Side-chain replacements in a nanobody against a Flavobacterium T9SS sorting domain protein

The surface covered by the binder was a patch of strands and adjoining loops, where aromatic side chains lay among several glutamates. It belonged to a T9SS type A sorting domain-containing protein from Flavobacterium sp., possibly a single domain of that protein, and the binder was a 126-residue nanobody. All structures here were computed, and every effect on binding was judged from a predicted interface, never measured.

Target sequence: LSTNSFMTEALTVSPNPAQTHFTLSGGQAMHYTLYTLTGGWVSEGELTADSRTVSVVGLAPGVYLLALETEGLQQTVKVVVAP

Starting nanobody: EVQLQASGGGLVQAGGSLRLSCAASGRTDSLYRMAWFRQAPGKEREFVTAIYWRSGYTSYTDSVKGRFTISRDNAKNTVYLEMNSLKPEDTAVYYCATALRGGGLSYSDEDSYDYWGQGTQVTVSS

Backbone model:
Amino acid sequence: LSTNSFMTEALTVSPNPAQTHFTLSGGQAMHYTLYTLTGGWVSEGELTADSRTVSVVGLAPGVYLLALETEGLQQTVKVVVAP
Amino acid sequence: EVQLQASGGGLVQAGGSLRLSCAASGRTDSLYRMAWFRQAPGKEREFVTAIYWRSGYTSYTDSVKGRFTISRDNAKNTVYLEMNSLKPEDTAVYYCATALRGGGLSYSDEDSYDYWGQGTQVTVSS
């Protein structure tokens, strides 16, 4: 872990569990990729200061991994999708 | 098992334009993110720009914003770098690189890229 993140605040997802969508805290622009626990790609897109909501409509209930990337750092957050 | 071939470099006067291409071959069914890095003589290689293959999202280092544009042609497995308003400071060997999956390191980190091309020289004269 040679690179320190300047985002010292943990990014959070709410609601979690999510039924139709979740929203990511903070305001930094970043690219997201949503994966199943087994590594299968589900969706991807970008989050901006004004658009930080990701739809989970149509996804099977379960645990997903949300990968977040910006210049110089990355973070992964677990997201639970509820029935 | 992805091979990258960068081309399009050359000598150009300051203020000029060049278009670089990076064609991917081999196992190209899993391209996730492609990027250009550059290395000037005596300097460390630095991030220039990246594009996410599926979403089309792009990012640029500050010094090239507004002057360089990255794009992709999914049918040809090729990315392009349109370089306008070139400056002597842009002189470098330009390398393309690709990552086959996300969730690792940031897009500006060299270690996030799995395969690298040989590079193409860009020289901008004053």
């Amino acid at each position: 872990l040679s690179t320190n993140s300047f985002m010292t605040e943990a990014l959070t997802v709410s609601p979690n569990p999510a039924q139709t969508h979740f929203t990511l805290s903070g305001g930094q622009a970043m690219h997201y990729t949503l994966y199943t626990l087994t590594g299968g790609w589900v969706s991807e897109g970008e989050l901006t200061a004004d658009s930080r909501t990701v739809s989970v409509v149509g996804l099977a209930p379960g645990v997903y991994l949300l990968a977040l990337e910006t210049e110089g750092l990355q973070q992964t957050v677990k997201v639970v999708v509820a029935p | 098992e992805v091979q990258l071939q960068a081309s399009g470099g050359g000598l150009v006067q300051a203020g000029g334009s060049l278009r670089l291409s990076c064609a991917a071959s081999g196992r190209t069914d899993s391209l996730y993110r492609m990027a250009w890095f550059r290395q000037a003589p005596g300097k460390e290689r630095e991030f220039v720009t990246a594009i996410y293959w599926r979403s089309g999202y792009t990012s640029y280092t500050d010094s090239v914003k507004g002057r360089f544009t990255i794009s992709r042609d999914n049918a040809k497995n090729t990315v392009y770098l349109e370089m306008n308003s070139l400056k002597p400071e842009d002189t470098a060997v330009y390398y393309c690189a690709t990552a086959l999956r996300g969730g690792g390191l940031s897009y500006s980190d060299e270690d996030s890229y799995d395969y690298w091309g040989q590079g193409t020289q860009v020289t901008v004269s004053s």

Residues were numbered sequentially along each chain, without an antibody numbering scheme. At the start, the nanobody's CDR1 residue Tyr32 hydrogen-bonded to target Thr33, and its Arg33 formed a salt bridge with target Glu69. CDR2 lay against target His31, Trp41 and Glu46, while CDR3 reached target Tyr35 and the stretch from Glu69 to Gln74. Each trial made one or two replacements in the best nanobody so far, called the incumbent, and was compared with it.

Trial 1 changed Ser106 to Pro in CDR3, where the serine only grazed target residues Thr70 to Gln74. The predicted effect was positive, and the variant became the incumbent. Proline packed against target Gly72, Leu73 and Gln74. Binder Tyr107 and Ser108 gained backbone-to-backbone hydrogen bonds with target Thr70 and Glu71, respectively, and framework Phe47 met Glu71, although binder Gly104 lost its bond to Gln74. Proline's ring restricts the backbone, and probably held CDR3 in a shape that matched this target loop.

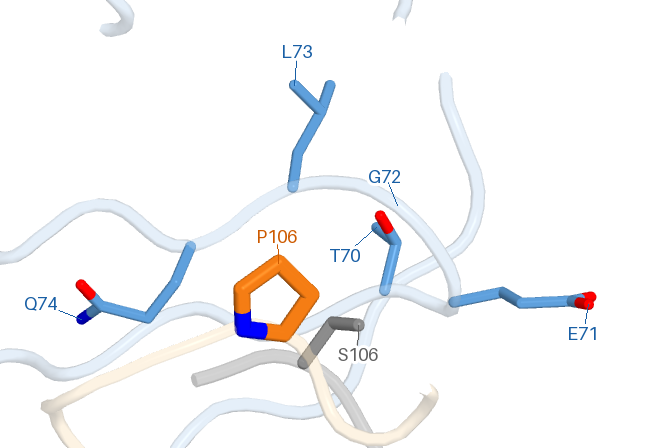
Ser106 to Pro beside target Thr70 to Gln74, with the old side chain gray, the new one orange and target residues blue. Throughout, dashed lines are the polar contacts of just the one model drawn; a bond that most other predictions lack is treated as absent in the text.

Trial 2 changed Ser108 to Thr. This CDR3 serine packed against target Glu71 and hydrogen-bonded to its backbone. The variant came out behind in the prediction. Threonine kept the packing and one hydrogen bond, but the backbone-to-backbone bonds at binder positions 107 and 108 disappeared, as did the packing of binder Phe47 on Glu71 and Tyr32 on Glu69. The branched side chain may have nudged the two backbones out of alignment.

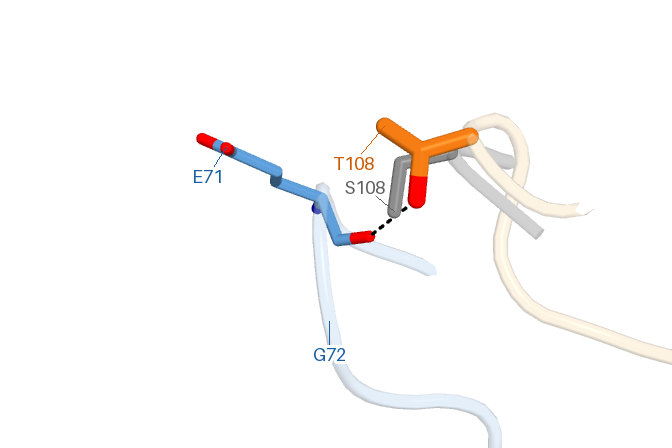
Ser108 to Thr, with target Glu71 and Gly72.

Trial 3 combined Arg54 to Leu in CDR2 with Pro106 to Gln in CDR3. The arginine had rested on target Trp41, and the proline on Gly72, Leu73 and Gln74. Predicted binding was far weaker, and no reliable binding arrangement emerged. Losing a positive charge near an acidic surface and loosening CDR3 were both plausible causes, but their effects could not be separated.

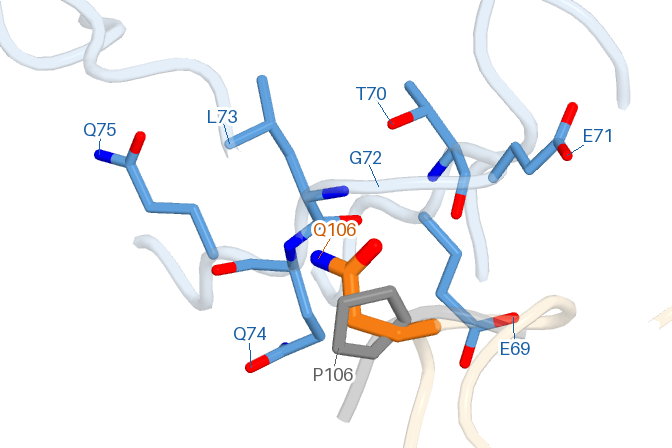
Pro106 to Gln, laid onto the incumbent's pose, with target Glu69 to Gln75.

Trial 4 changed Tyr107 to Ser. This CDR3 tyrosine lay across target Glu69, Thr70 and Glu71 and hydrogen-bonded to the backbone of the latter two. The replacement was predicted to destabilize the complex severely, leaving the nanobody's placement uncertain. Serine retained a hydroxyl but had neither the reach nor the broad ring that probably anchored this part of the loop.

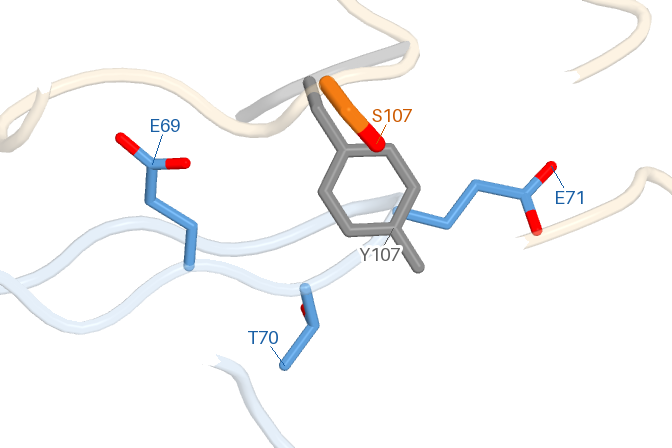
Tyr107 to Ser, laid onto the incumbent's pose, with target Glu69, Thr70 and Glu71.

Trial 5 changed Tyr52 to Glu in CDR2, where the tyrosine packed against target His31 and hydrogen-bonded to Glu69. The predicted effect was strongly negative, and the model could not settle on a pose. Glutamate removed the ring and put a negative charge where a hydrogen-bond donor had faced Glu69, so repulsion likely compounded the lost packing.

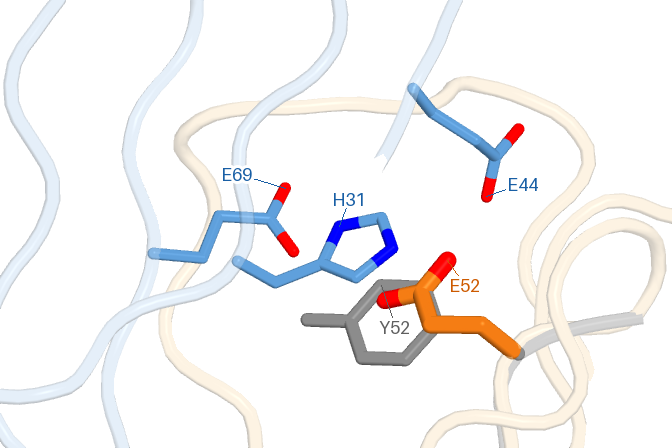
Tyr52 to Glu, laid onto the incumbent's pose, with target His31, Glu44 and Glu69.

Trial 6 changed Gly102 to Ser. The backbone of this CDR3 glycine made a hydrogen bond to target Tyr35. The variant fell far behind in the prediction and yielded no trustworthy interface. One possible reason was that a polar hydroxyl was poorly accommodated beside the ring of Tyr35.

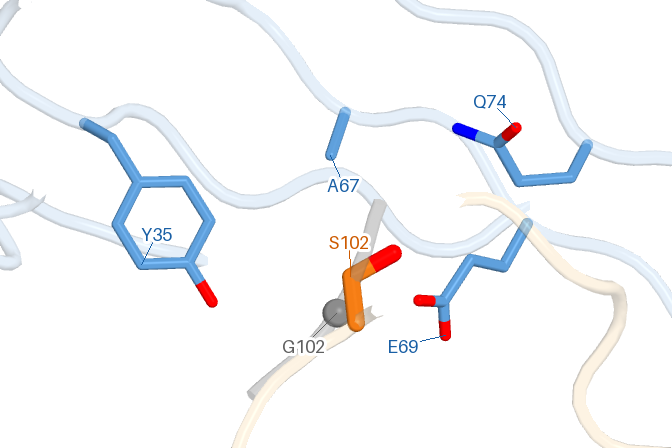
Gly102 to Ser, laid onto the incumbent's pose, with target Tyr35, Ala67, Glu69 and Gln74.

Trial 7 changed Pro106 to Gly, at the CDR3 position that packed against target Gly72, Leu73 and Gln74. Predicted binding was much weaker, with no dependable pose. Glycine offered no side chain for packing and the greatest backbone freedom, which presumably made the bound shape of the loop harder to hold.

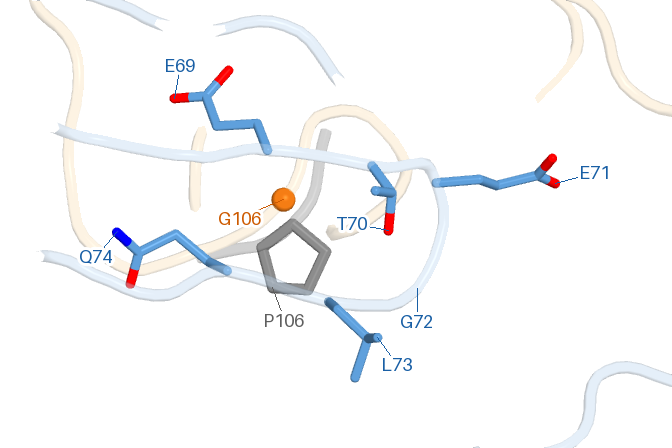
Pro106 to Gly, laid onto the incumbent's pose, with target Glu69 to Gln74.

Trial 8 paired Ser55 to Tyr in CDR2 with Gly102 to Phe in CDR3. The serine had hydrogen-bonded to target His31 and packed against Glu44, while the glycine had its backbone bond to Tyr35. Together they were predicted to destabilize the complex. Tyr55 lay against target Trp41 and Glu44, and Phe102 against Tyr35, Ala67, Glu69 and Gln74, but both original hydrogen bonds were gone. Nearby contacts shifted, and binder Arg101 no longer packed on Tyr35. The added bulk apparently failed to repay these losses, though neither replacement could be blamed alone.

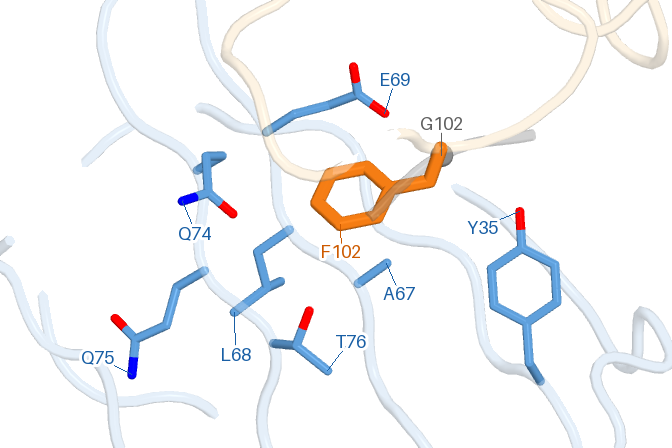
Gly102 to Phe, with target Tyr35, Ala67 to Glu69 and Gln74 to Thr76.

Trial 9 changed Gly102 to Lys, again at the residue whose backbone bonded to target Tyr35. The predicted effect was strongly negative, and no convincing pose was found. Although target Glu69 was nearby, a long, charged side chain may have been costly to bury beside Tyr35 and Ala67.

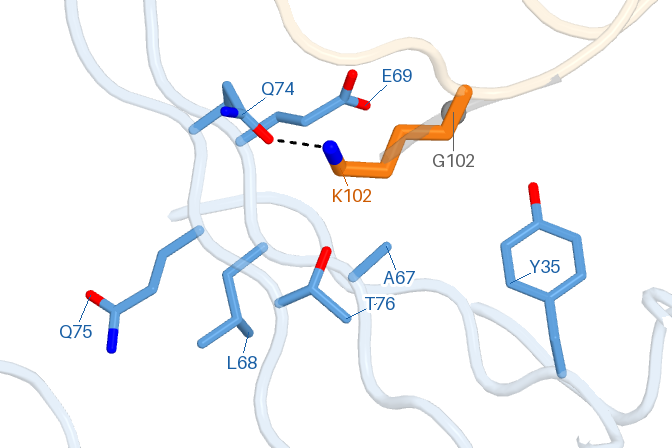
Gly102 to Lys, with target Tyr35, Ala67 to Glu69 and Gln74 to Thr76.

Trial 10 changed Tyr107 to Asp, at the CDR3 residue spanning target Glu69 to Glu71. This variant came out far behind in the prediction, without a well-defined placement. Like serine, aspartate lacked the ring, the likeliest shared cause, and it also brought a negative charge close to two target glutamates.

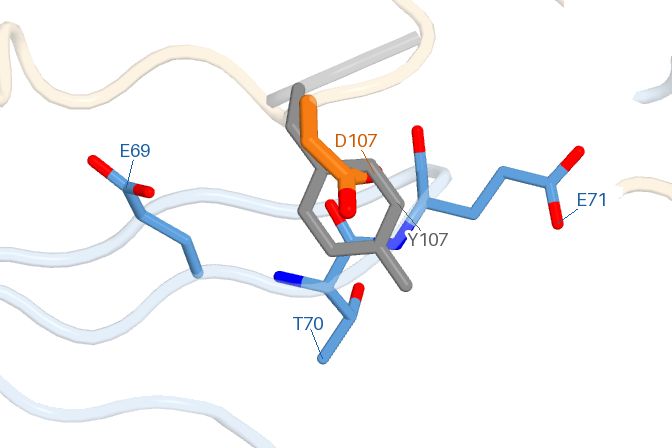
Tyr107 to Asp, laid onto the incumbent's pose, with target Glu69, Thr70 and Glu71.

Trial 11 changed Leu105 to Phe in CDR3, where the leucine only brushed target Gln74. The replacement was predicted to destabilize the complex greatly, and the binding arrangement became uncertain. So marginal a contact did not explain an effect of this size.

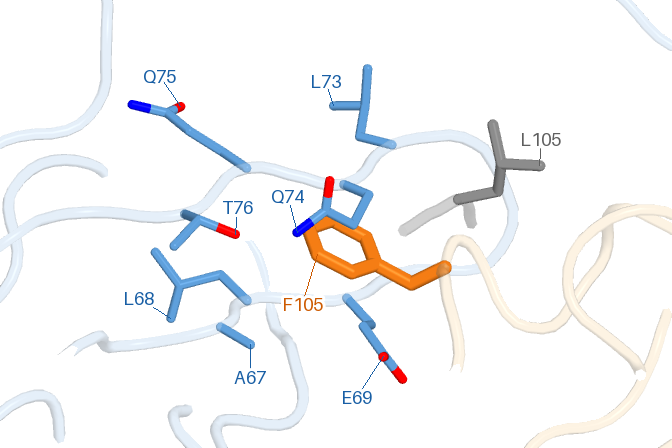
Leu105 to Phe, laid onto the incumbent's pose, with target Ala67 to Glu69 and Leu73 to Thr76.

Trial 12 changed Gly102 to Ala, at the site of the backbone hydrogen bond to target Tyr35. Predicted binding was stronger, and this variant took over as the incumbent, with Pro106 retained. Alanine preserved the bond and added packing against Tyr35. The site seemed to suit a small, nonpolar group: serine and lysine were polar, while phenylalanine, in its double replacement, had kept a pose but lost the bond.

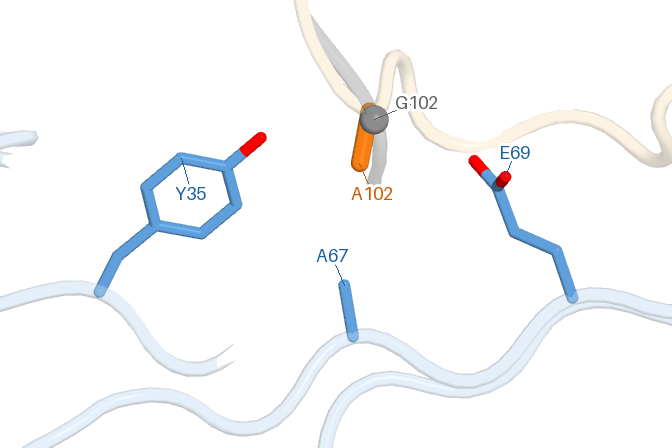
Gly102 to Ala, with target Tyr35, Ala67 and Glu69.

Trial 13 changed Pro106 to Ala, where the proline lay against target Gly72, Leu73 and Gln74. The predicted effect was negative. Alanine still packed against Gly72 and Leu73 but no longer against Gln74. Taken with the serine and glycine results, this suggested that a methyl group supplied part of the packing, while proline added both reach and rigidity.

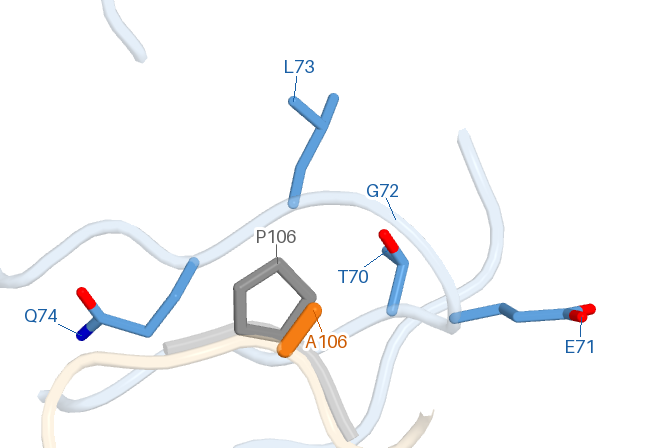
Pro106 to Ala, with target Thr70 to Gln74.

Trial 14 changed Gly103 to Asn, at a CDR3 position in only faint contact with target Glu69. Predicted binding was essentially unchanged, and the incumbent stayed. Asparagine touched Glu69 just as lightly, so its amide apparently found nothing to gain or disturb.

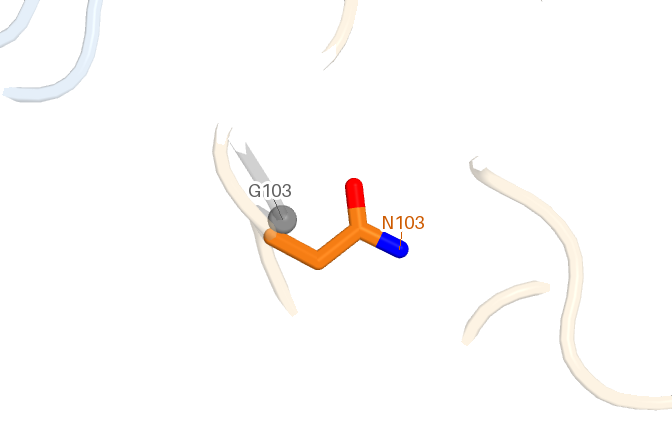
Gly103 to Asn, with no target residue close enough to be drawn.

Trial 15 combined Gly104 to Gln with Asp109 to Ser, both in CDR3. The glycine had skimmed target Gln74, and the aspartate had no consistent contact with the target. The pair was predicted to stabilize the complex, and both replacements joined Ala102 and Pro106 in the new incumbent. Gln104 remained marginal and Ser109 made no lasting contact, so the contacts did not account for the gain. A less flexible loop or less negative charge near an acidic target might have helped, but neither replacement was tested alone.

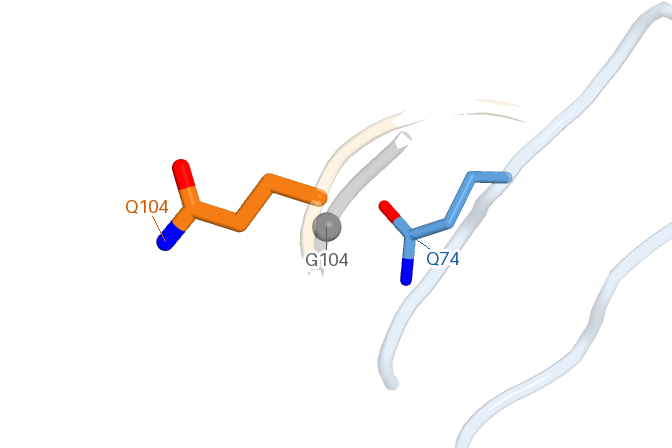
Gly104 to Gln, with target Gln74.

Trial 16 changed Leu105 to Tyr, where the leucine now lightly touched target Glu69 and Gln74. The variant came out about level in the prediction and was not kept. Tyrosine made the same slight contacts. Its contrast with phenylalanine remained unexplained, although the two differed by a hydroxyl and had been tried in different incumbents.

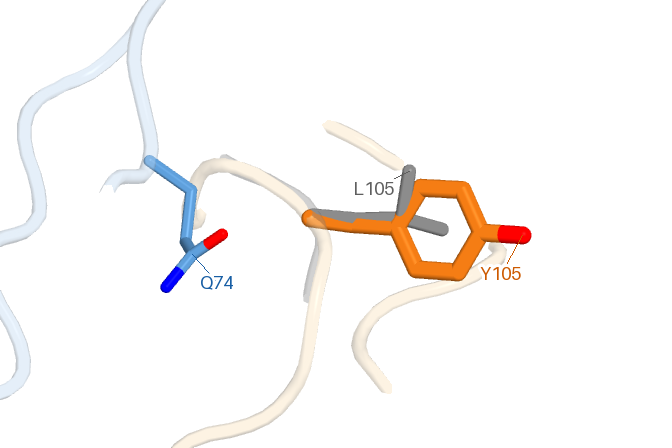
Leu105 to Tyr, with target Gln74.

Trial 17 paired Tyr57 to His in CDR2 with Arg101 to Tyr in CDR3. The tyrosine had packed against target His31 and Glu46, while the arginine packed against Tyr35 and hydrogen-bonded to the backbone of Gly39. Predicted binding was weaker. His57 gained a hydrogen bond to Glu46 but stopped packing on His31, and Tyr101 lost the Gly39 bond and scarcely met Tyr35. Binder Tyr52 gained packing on Glu69, but Arg54 lost its packing on Glu44 and Ser55 its bond to His31. The losses probably outweighed the gains, with each replacement's share unknown.

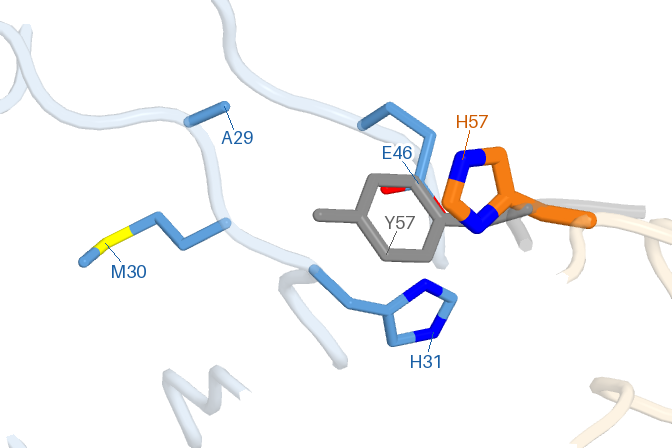
Tyr57 to His, with target Ala29, Met30, His31 and Glu46.

The best design overall was the incumbent from trial 15, carrying Gly102 to Ala, Gly104 to Gln, Ser106 to Pro and Asp109 to Ser. It came out far ahead of the starting nanobody in the prediction, and its interface was modelled with confidence.

Final nanobody: EVQLQASGGGLVQAGGSLRLSCAASGRTDSLYRMAWFRQAPGKEREFVTAIYWRSGYTSYTDSVKGRFTISRDNAKNTVYLEMNSLKPEDTAVYYCATALRAGQLPYSSEDSYDYWGQGTQVTVSS

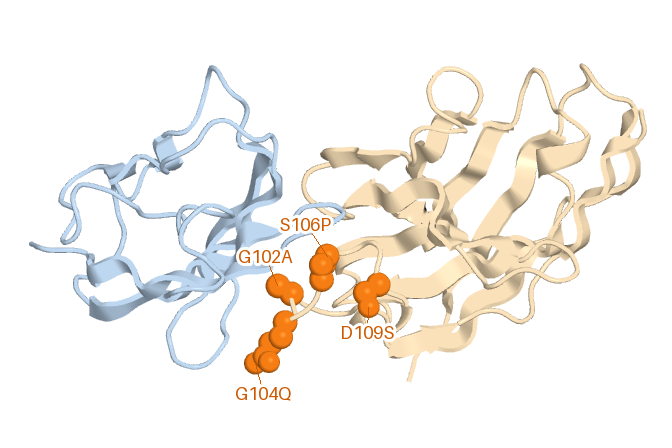
The whole final complex, with the target pale blue, the binder pale orange and side chains that differ from the start as orange spheres.

Against this target, the predictions favored a CDR3 fitted closely to the stretch from Glu69 to Gln74. That meant a rigid proline at binder position 106, a broad tyrosine ring at 107 and an unbranched serine at 108. Beside target Tyr35 they favored a small, nonpolar alanine at 102 with its backbone hydrogen bond intact. Gln104 and Ser109 were favored as a pair, while position 103 tolerated asparagine and 105 tolerated tyrosine but not phenylalanine.

Elsewhere, the favored design met the target's glutamates with positive charges and hydrogen-bond donors: binder Tyr32, Arg33 and Tyr52 at Glu69, and Arg54 at Glu44 beside Trp41. Binder Tyr52, Ser55 and Tyr57 surrounded target His31, and Arg101 linked target Tyr35 and Gly39. Of these binder residues, only Tyr52 was tested alone, so the others were supported by modelled contacts and, at most, paired replacements. The predictions argued against acidic residues in place of the tyrosines at 52 and 107, polar side chains at 102, added flexibility at 106, and bulk gained at the cost of existing hydrogen bonds.